# Reading a Charged, Greasy Surface: Swaps on a Three-Helix Binder

How does a small protein grip a surface that is greasy in one spot and charged in the next? That is the problem posed by our target, a DUF6916 domain-containing protein from Conexibacter. Its binding site is mostly strands, with hydrophobic side chains set among acids and a few arginines. A binder must cover the grease, answer each charge with its opposite, and satisfy exposed backbone. Nothing here has been measured: the structures and the binding outcomes alike are computed predictions.

Target sequence: MTDLQTLTVERFAATIGEPYAIEQPEGAPPIELVLAETEARGPAPADGDEPRQPFALVFSGPAEPQLAQQIVPLRHAALGRLEIFIVPIAVDADGARYEAVFA

Starting binder sequence: GPAALSEEFIAEVTDETMREFLRDIREVLSDPGRDRARRRRASAAINRFFGRILRALEEDSPDDEEELERLRPSANELARRMFAAVEERAQ

Structure prediction before any mutation:
């Protein structure tokens, strides 16, 4: 239902701290990511007809398993199902961080 | 692949969404920007590409989770290859 091409950084920012579950094939428990940060990129649109402001999201996940860059099927309680390409940007003892970027 | 991303080649690709993706990646590969900026632009191009595929799938077959699950491995392989190519060029 939710169209990823029209979601705004503000809509995601309202969900900081909330879980986004990566659904896995039958038998595997979901991998839980948490939206940690949002970053608006570039100037805000001059009026309502301008393209969406570009943005980035940073998700936190467990230290294991470590995910390679890939498109993942995410489920969020309010936003529903999303398909997002994530890129690992950090892994340490506290967990892993992944970035998704949108124009 | 990374062979020739000339406009002549791209214009012959029949699928409009794939043509736009190839143009996006060509622009990223041509940009002398910093490694992080290039990776972020590639990430955005991939999200735009797959988002358009999803929109088209939803228009043709709303809520067809089986078809989405069938498409995702191929989309992921393409995304991985293109992202890796951008990373190699940045080095």
């Amino acid at each position: 239902m939710t169209d990823l091409q029209t979601l705004t950084v503000e809509r995601f920012a309202a969900t900081i701290g909330e879980p986004y579950a990566i659904e896995q094939p039958e038998g595997a428990p979901p991998i839980e990511l948490v939206l940690a940060e949002t970053e608006a990129r570039g100037p805000a649109p001059a009026d309502g007809d301008e393209p969406r402001q570009p943005f980035a999201l940073v998700f936190s996940g467990p230290a294991e398993p470590q995910l390679a860059q890939q498109i993942v099927p995410l489920r969020h309680a309010a936003l529903g199902r999303l398909e997002i390409f994530i890129v690992p940007i950090a892994v340490d003892a506290d967990g892993a961080r992944y970035e998704a970027v949108f124009a | 692949g990374p062979a020739a991303l000339s406009e002549e080649f791209i214009a012959e690709v029949t699928d409009e969404t794939m043509r736009e993706f190839l143009r996006d990646i060509r622009e990223v590969l041509s940009d002398p920007g910093r490694d992080r900026a290039r990776r972020r632009r590639a990430s955005a191009a991939i999200n735009r590409f797959f988002g358009r595929i999803l929109r088209a799938l939803e228009e043709d077959s709303p809520d067809d989770e089986e078809e989405l699950e069938r498409l995702r491995p191929s989309a992921n392989e393409l995304a991985r290859r293109m992202f890796a190519a951008v990373e190699e060029r940045a080095q």

Where does the starting binder make its contacts? Helices 2 and 3 do the work. On helix 2, binder R36 and R40 pair with target E99, R40 also with E39, and R55 with D3. N47 and F50 sit between them, over F85 and I71. On helix 3, binder E65 answers target R81, R72 answers E83, and N76, A79 and F83 cover I71 and F85. Each round swaps residues in the best design so far.

## N47->S, R48->Q, E87->A

Binder N47, mid-helix 2, hydrogen-bonds to the backbone of target F85 and V101 and lies against F85 and F102. R48 and E87 only graze Q5 and Q69. Predict the consequence of these three swaps for target engagement.

Probably weaker engagement, by a plain margin. S47 merely brushes the strands and its hydrogen bonds are gone; Q48 still grazes Q5, and A87 touches nothing steadily. Serine is probably too short to do asparagine's job, though the swaps came together.

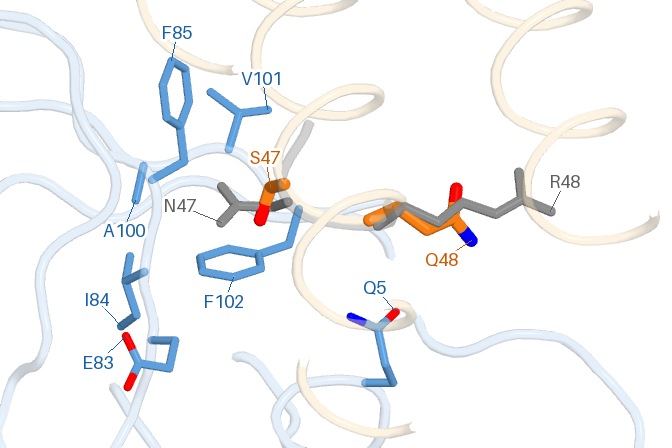
N47->S and R48->Q in close-up, old side chains gray, new ones orange, and target residues including F85, V101 and F102 blue. These views use one predicted model apiece and draw its polar contacts as dashes; the text follows the consensus of the predictions, so the two can differ.

## F50->H, L68->F

Binder F50 (helix 2) covers target I71 and E83; L68 (helix 3) also leans on E83. Is this double variant an upgrade or a downgrade for binding?

A downgrade, and a large one, by prediction. H50 keeps both neighbors and even adds a hydrogen bond to E83, but F68 loses its steady contact, and the E65 salt bridge to target R81 disappears. Perhaps the lost charge pair matters more than the gained hydrogen bond.

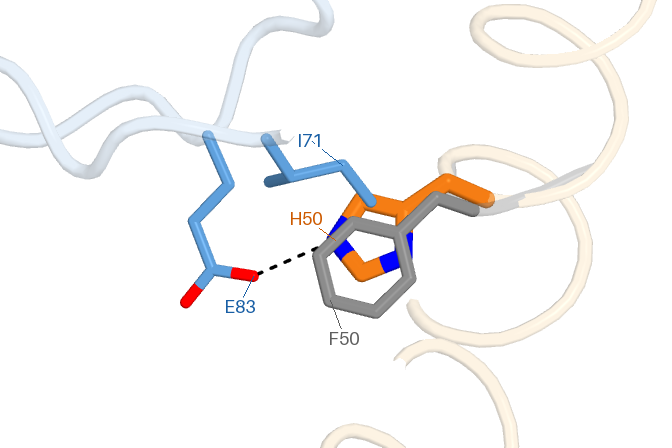
F50->H in close-up, with target I71 and E83.

## I46->R, N76->L, F83->Y

Binder I46 rests on target F85. N76 touches Q70 and I71 and hydrogen-bonds to the I71 backbone, while F83 covers Q69, F85 and V87. Does the triple variant bind more tightly than the best design so far?

No, far less tightly, the model predicts. It finds no trustworthy placement for the binder, so there are no new contacts to read. One likely contributor is leucine at 76, which cannot make asparagine's side-chain hydrogen bond.

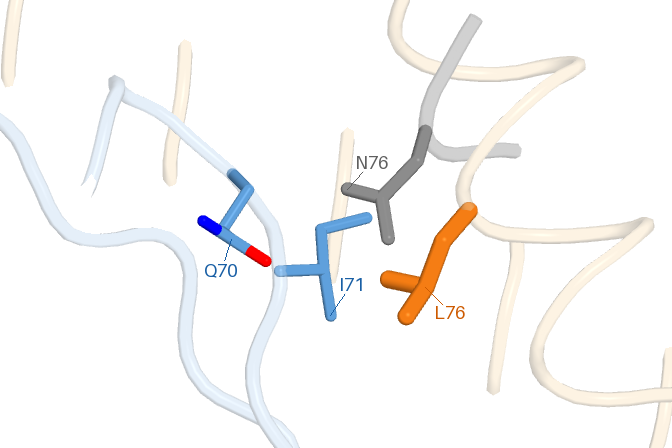
N76->L, with the variant laid onto the earlier design's pose, beside target Q70 and I71.

## R48->T, N76->F, F83->H

Here position 76 goes aromatic and position 83 turns more polar. The old N76 and F83 hold the contacts just described, and R48 grazes target Q5. Does this variant outperform the best design so far?

No, it is predicted to underperform badly, again without a reliable pose. Phenylalanine, like leucine, lacks the amide of N76, which may be part of the trouble; the three swaps cannot be separated.

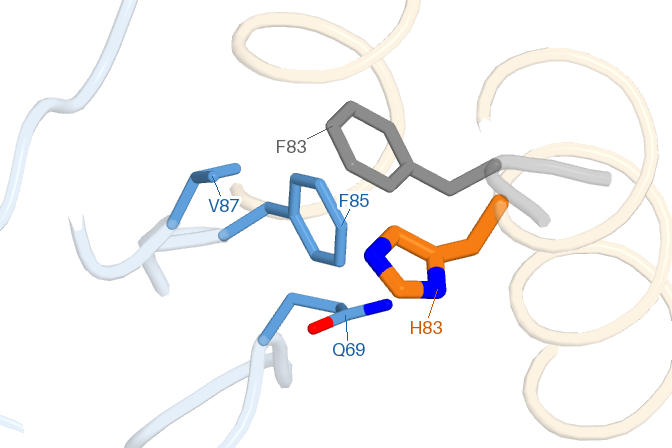
F83->H, with the variant laid onto the earlier design's pose, beside target Q69, F85 and V87.

## R36->S, N47->T, E65->I

Two charged residues go at once: binder R36, paired with target E99, and E65, paired with R81. N47, with its backbone hydrogen bonds, becomes threonine. Is the variant worth pursuing?

Not on this prediction: it binds far worse, and no dependable interface emerges. Neither serine nor isoleucine carries a charge, so both salt bridges are forfeited, a probable reason for the fall.

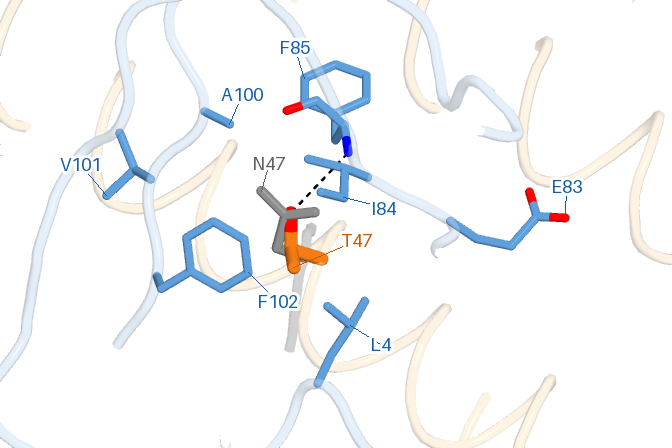
N47->T in close-up, with target residues including F85, V101 and F102.

## F50->P, E65->D, L68->V

Assume proline replaces F50 over target I71 and E83, aspartate replaces E65 opposite R81, and valine replaces L68 beside E83. Is binding predicted to drop?

Yes, plainly. None of the three new residues holds a steady contact, and the whole binder shifts on the target. All three side chains are smaller than those they replace, so they may simply fall short, even where D65 keeps the right charge.

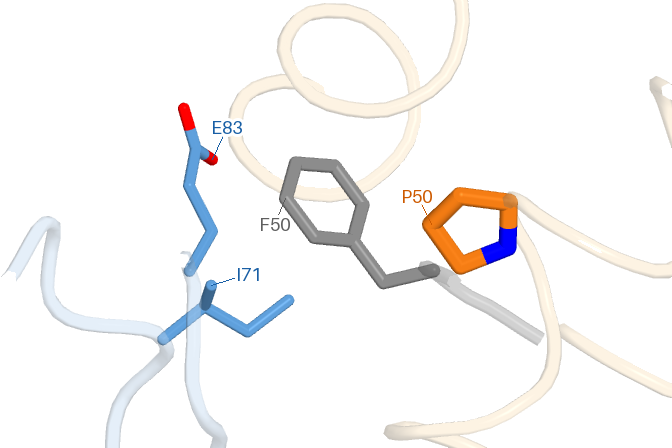
F50->P in close-up, with target I71 and E83.

## F50->I, G51->K, N76->H

Now F50 becomes a greasy but non-aromatic isoleucine. G51, which grazes target Q5, gains a long charged chain, and N76, bonded to the I71 backbone, becomes histidine. Predict the consequence for engagement.

Probably much weaker engagement, with no pose the model can stand behind. Isoleucine lacks the flat ring of F50, which might cost contact over I71 and E83, but the other two swaps could be just as responsible.

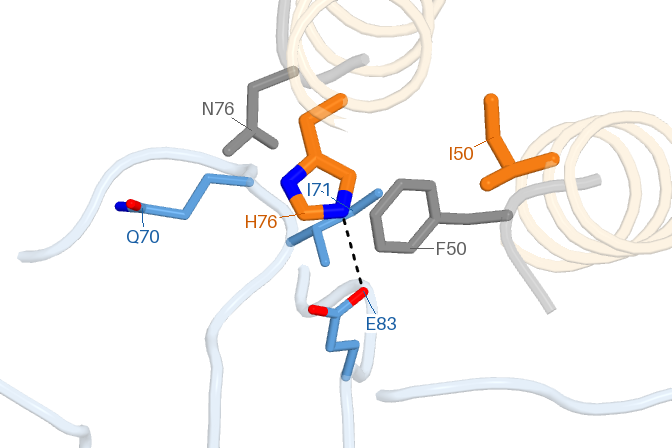
N76->H and F50->I in close-up, with target Q70, I71 and E83.

## A37->E, E58->M, R80->D

These positions lie at the fringe. Binder A37 touches nothing on the target, E58 near the end of helix 2 grazes M1, and R80 on helix 3 grazes Q69 and Q70. Is the variant an upgrade or a downgrade?

An upgrade, by a plain predicted margin, so all three swaps carry forward. M58 now sits firmly against target M1, while E37 stays clear of the target and D80 only skims Q69. Methionine's nonpolar chain probably suits M1 better than a charged glutamate does.

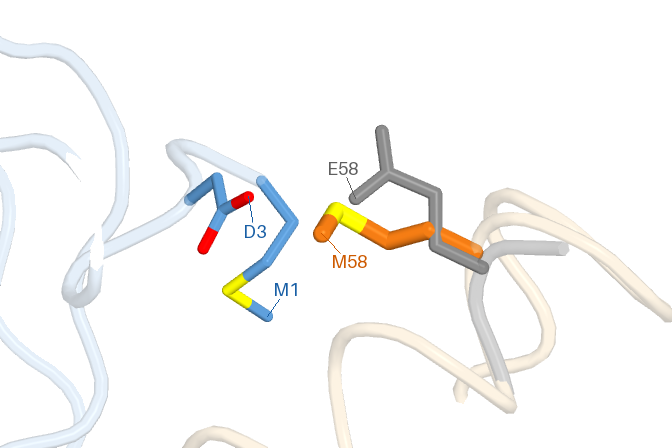
E58->M in close-up, with target M1 and D3.

## N47->D, E65->R, A79->G

Binder N47 still bonds to the backbone of F85 and V101, E65 still pairs with target R81, and A79 rests on F85. Does this variant bind more tightly than the best design so far?

No, far less tightly, as modelled, and no credible pose survives. R65 would set a positive charge where the old residue met target R81 with a negative one, a likely source of repulsion.

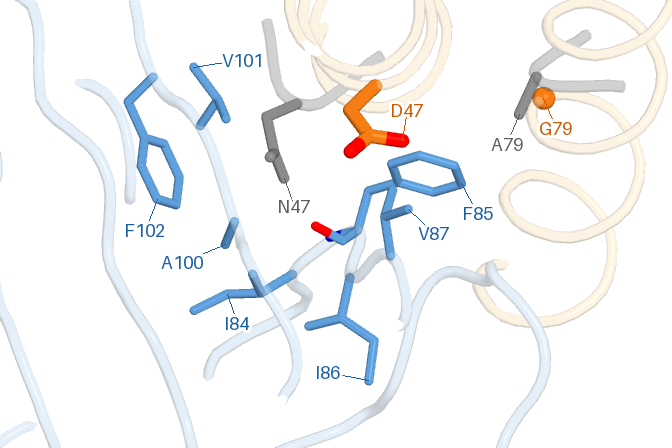
N47->D and A79->G, with the variant laid onto the earlier design's pose, beside target residues including F85 and V101.

## R55->E, R72->N, D80->H

Binder R55 pairs with target D3 and lies along Q5. R72 pairs with E83 and covers I71 and P73, despite having R81 nearby. D80 skims Q69. Does the variant outperform the best design so far?

No, the prediction has it far behind. E55 now faces D3 with matching negative charge, and N72 keeps only a hydrogen bond to E83. H80 does gain contact with Q69, including its backbone, but that probably cannot repay two lost salt bridges.

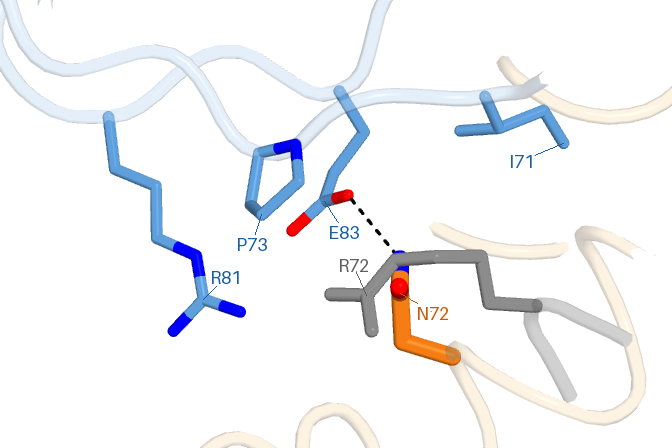
R72->N in close-up, with target I71, P73, R81 and E83.

## R40->D, A79->L

Binder R40 pairs with target E39 and E99 and lies over V101, with R41 close by. A79 rests on F85. Is reversing the charge at 40 and enlarging 79 worth pursuing?

Not for binding, which is predicted to be far worse. D40 finds a new partner in target R41 but now crowds E99 with a second negative charge. L79 touches both I71 and F85, so extra greasy contact evidently doesn't rescue the pair; the charge reversal is the likelier culprit.

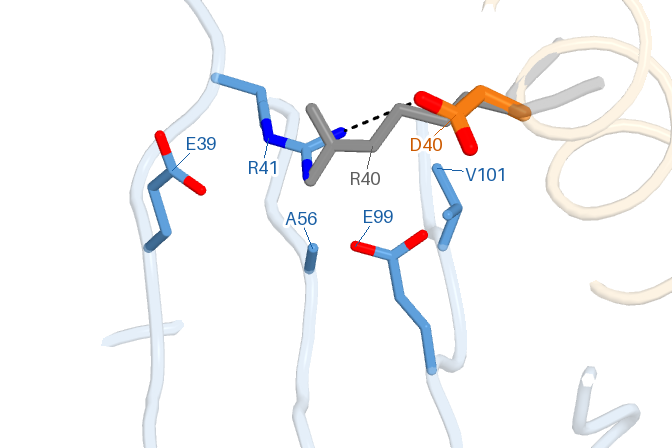
R40->D in close-up, with target residues including E39, R41, E99 and V101.

## R72->E, F83->K

Assume binder R72, paired with target E83, turns negative, and F83, which covers Q69 and F85, becomes lysine. Is binding predicted to drop?

Yes, heavily, and the pose dissolves. An acid at 72 would meet the acid E83, and a charged lysine is a poor stand-in for a ring over F85; either could explain the loss.

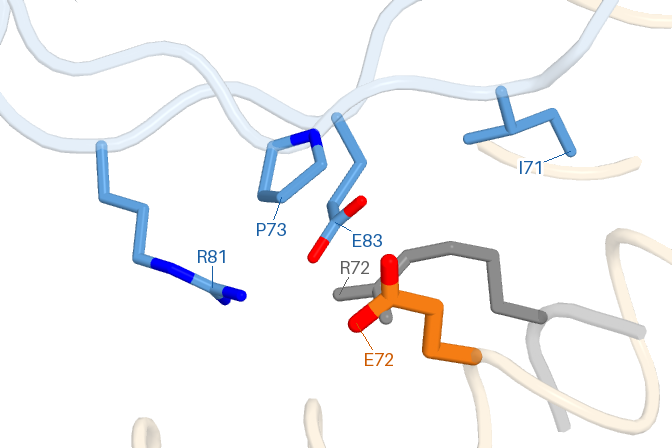
R72->E in close-up, with target I71, P73, R81 and E83.

## F50->W, A90->V

Back to binder F50, over target I71 and E83, this time with a larger aromatic. A90, near the end of helix 3, touches nothing on the target. Predict the consequence for engagement.

Probably stronger engagement, by a plain margin, and both swaps carry forward. W50 keeps I71 and E83 and adds a hydrogen bond to E83; V90 still makes no contact. The broad, mostly nonpolar ring system likely suits this spot, though V90's share is unknown.

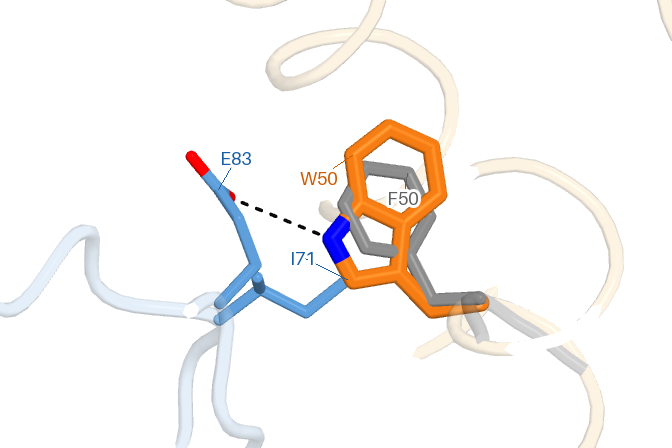
F50->W in close-up, with target I71 and E83.

## D24->E, D63->I, E88->R

None of these three binder residues touches the target: D24 is on helix 1, D63 in the loop before helix 3, and E88 late in helix 3. Upgrade or downgrade?

Neither; the model calls it a sideways move, and the best design so far stays as it was. I63 does reach target M1, but R72 lets go of I71 and P73. The gain and the losses may roughly cancel.

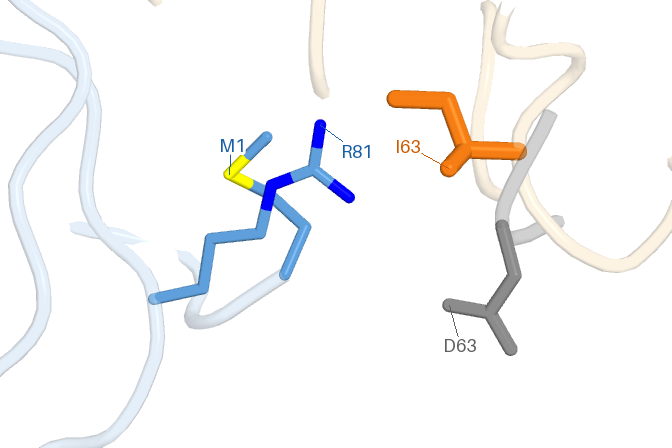
D63->I, with the old binder laid onto the new pose, beside target M1 and R81.

## N47->Q, E67->Q, A85->I

Binder N47, with its hydrogen bonds to the F85 and V101 backbone, now gets a longer side chain carrying the same amide. E67 and A85 touch nothing on the target. Does this variant bind more tightly than the best design so far?

Yes, more tightly, by a plain predicted margin, and all three swaps carry forward. Q47 keeps both hydrogen bonds and adds contact with V101 to those with F85 and F102. The extra length probably helps, though Q67 and I85 may contribute away from the interface.

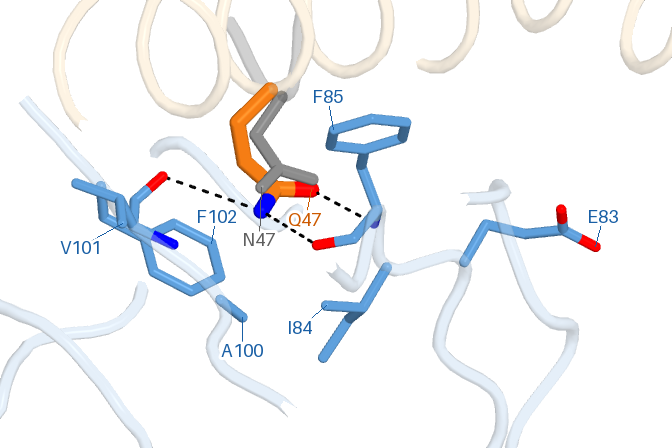
N47->Q in close-up, with target residues including F85, V101 and F102.

## T17->S, I25->L, R89->A

Three quiet-looking swaps: binder T17 and I25 on helix 1 and R89 near the end of helix 3, none in contact with the target. Does the variant outperform the best design so far?

No, it is predicted to underperform by a large margin. The new residues touch nothing either, yet Q47 loses its hold on F85 and its bond to the V101 backbone. Why such distant swaps should matter this much, the contacts don't explain.

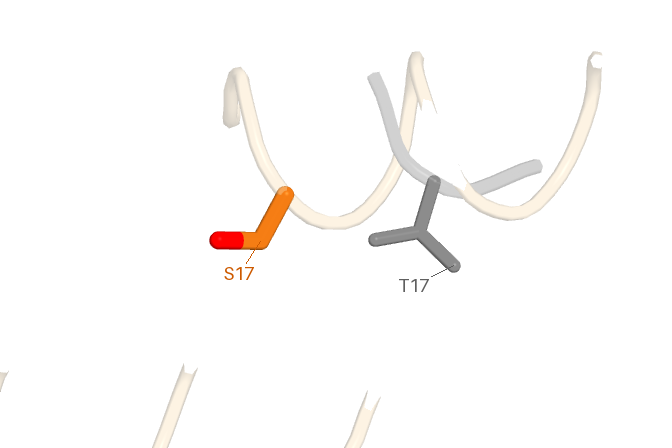
T17->S, with the old binder laid onto the new pose; no target residue is close enough to be drawn.

## The design that stands

So the overall best is the design from the N47->Q round. It carries A37->E, N47->Q, F50->W, E58->M, E67->Q, R80->D, A85->I and A90->V, and is predicted to bind far better than the starting binder.

Final binder sequence: GPAALSEEFIAEVTDETMREFLRDIREVLSDPGRDRERRRRASAAIQRFWGRILRALMEDSPDDEEQLERLRPSANELADRMFAIVEERVQ

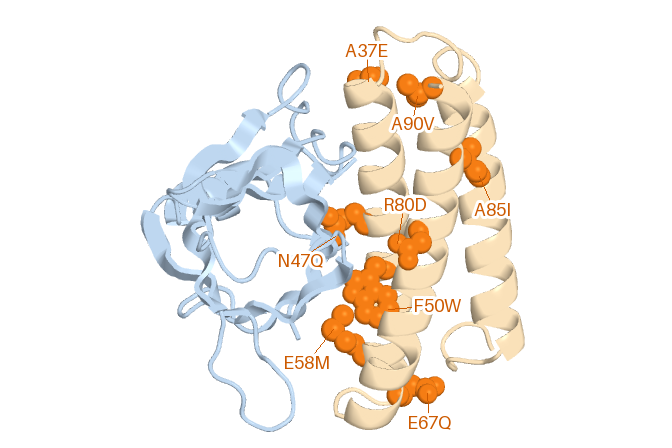
The whole final complex, target pale blue and binder pale orange, with side chains that differ from the start as orange spheres.

## What this target wants from a binder

What do the predictions favor? First, matched charges. Positive side chains belong at binder 36, 40, 55 and 72, facing target E99, E39, D3 and E83, and a glutamate belongs at 65, facing R81. Every variant that neutralized or reversed one of these fared worse, as did the one that shortened E65, though always alongside other swaps.

Second, a side-chain amide at 47 long enough to reach the strand backbone: glutamine did best, asparagine served, and serine, threonine and aspartate came in variants that lost ground. Asparagine at 76 also looks worth keeping, since leucine, phenylalanine and histidine all appeared in failing combinations.

Third, well-shaped grease. Position 50 favors a large aromatic, tryptophan above all; histidine, isoleucine and proline did not hold up there. Phenylalanine at 83 and alanine at 79 are best left alone on this evidence, and methionine at 58 seems to suit M1.

What should be avoided? Acids facing the target's acids, an arginine facing R81, and the assumption that residues far from the interface are free to change. Since most swaps arrived in company, treat these as strong hints rather than isolated proofs.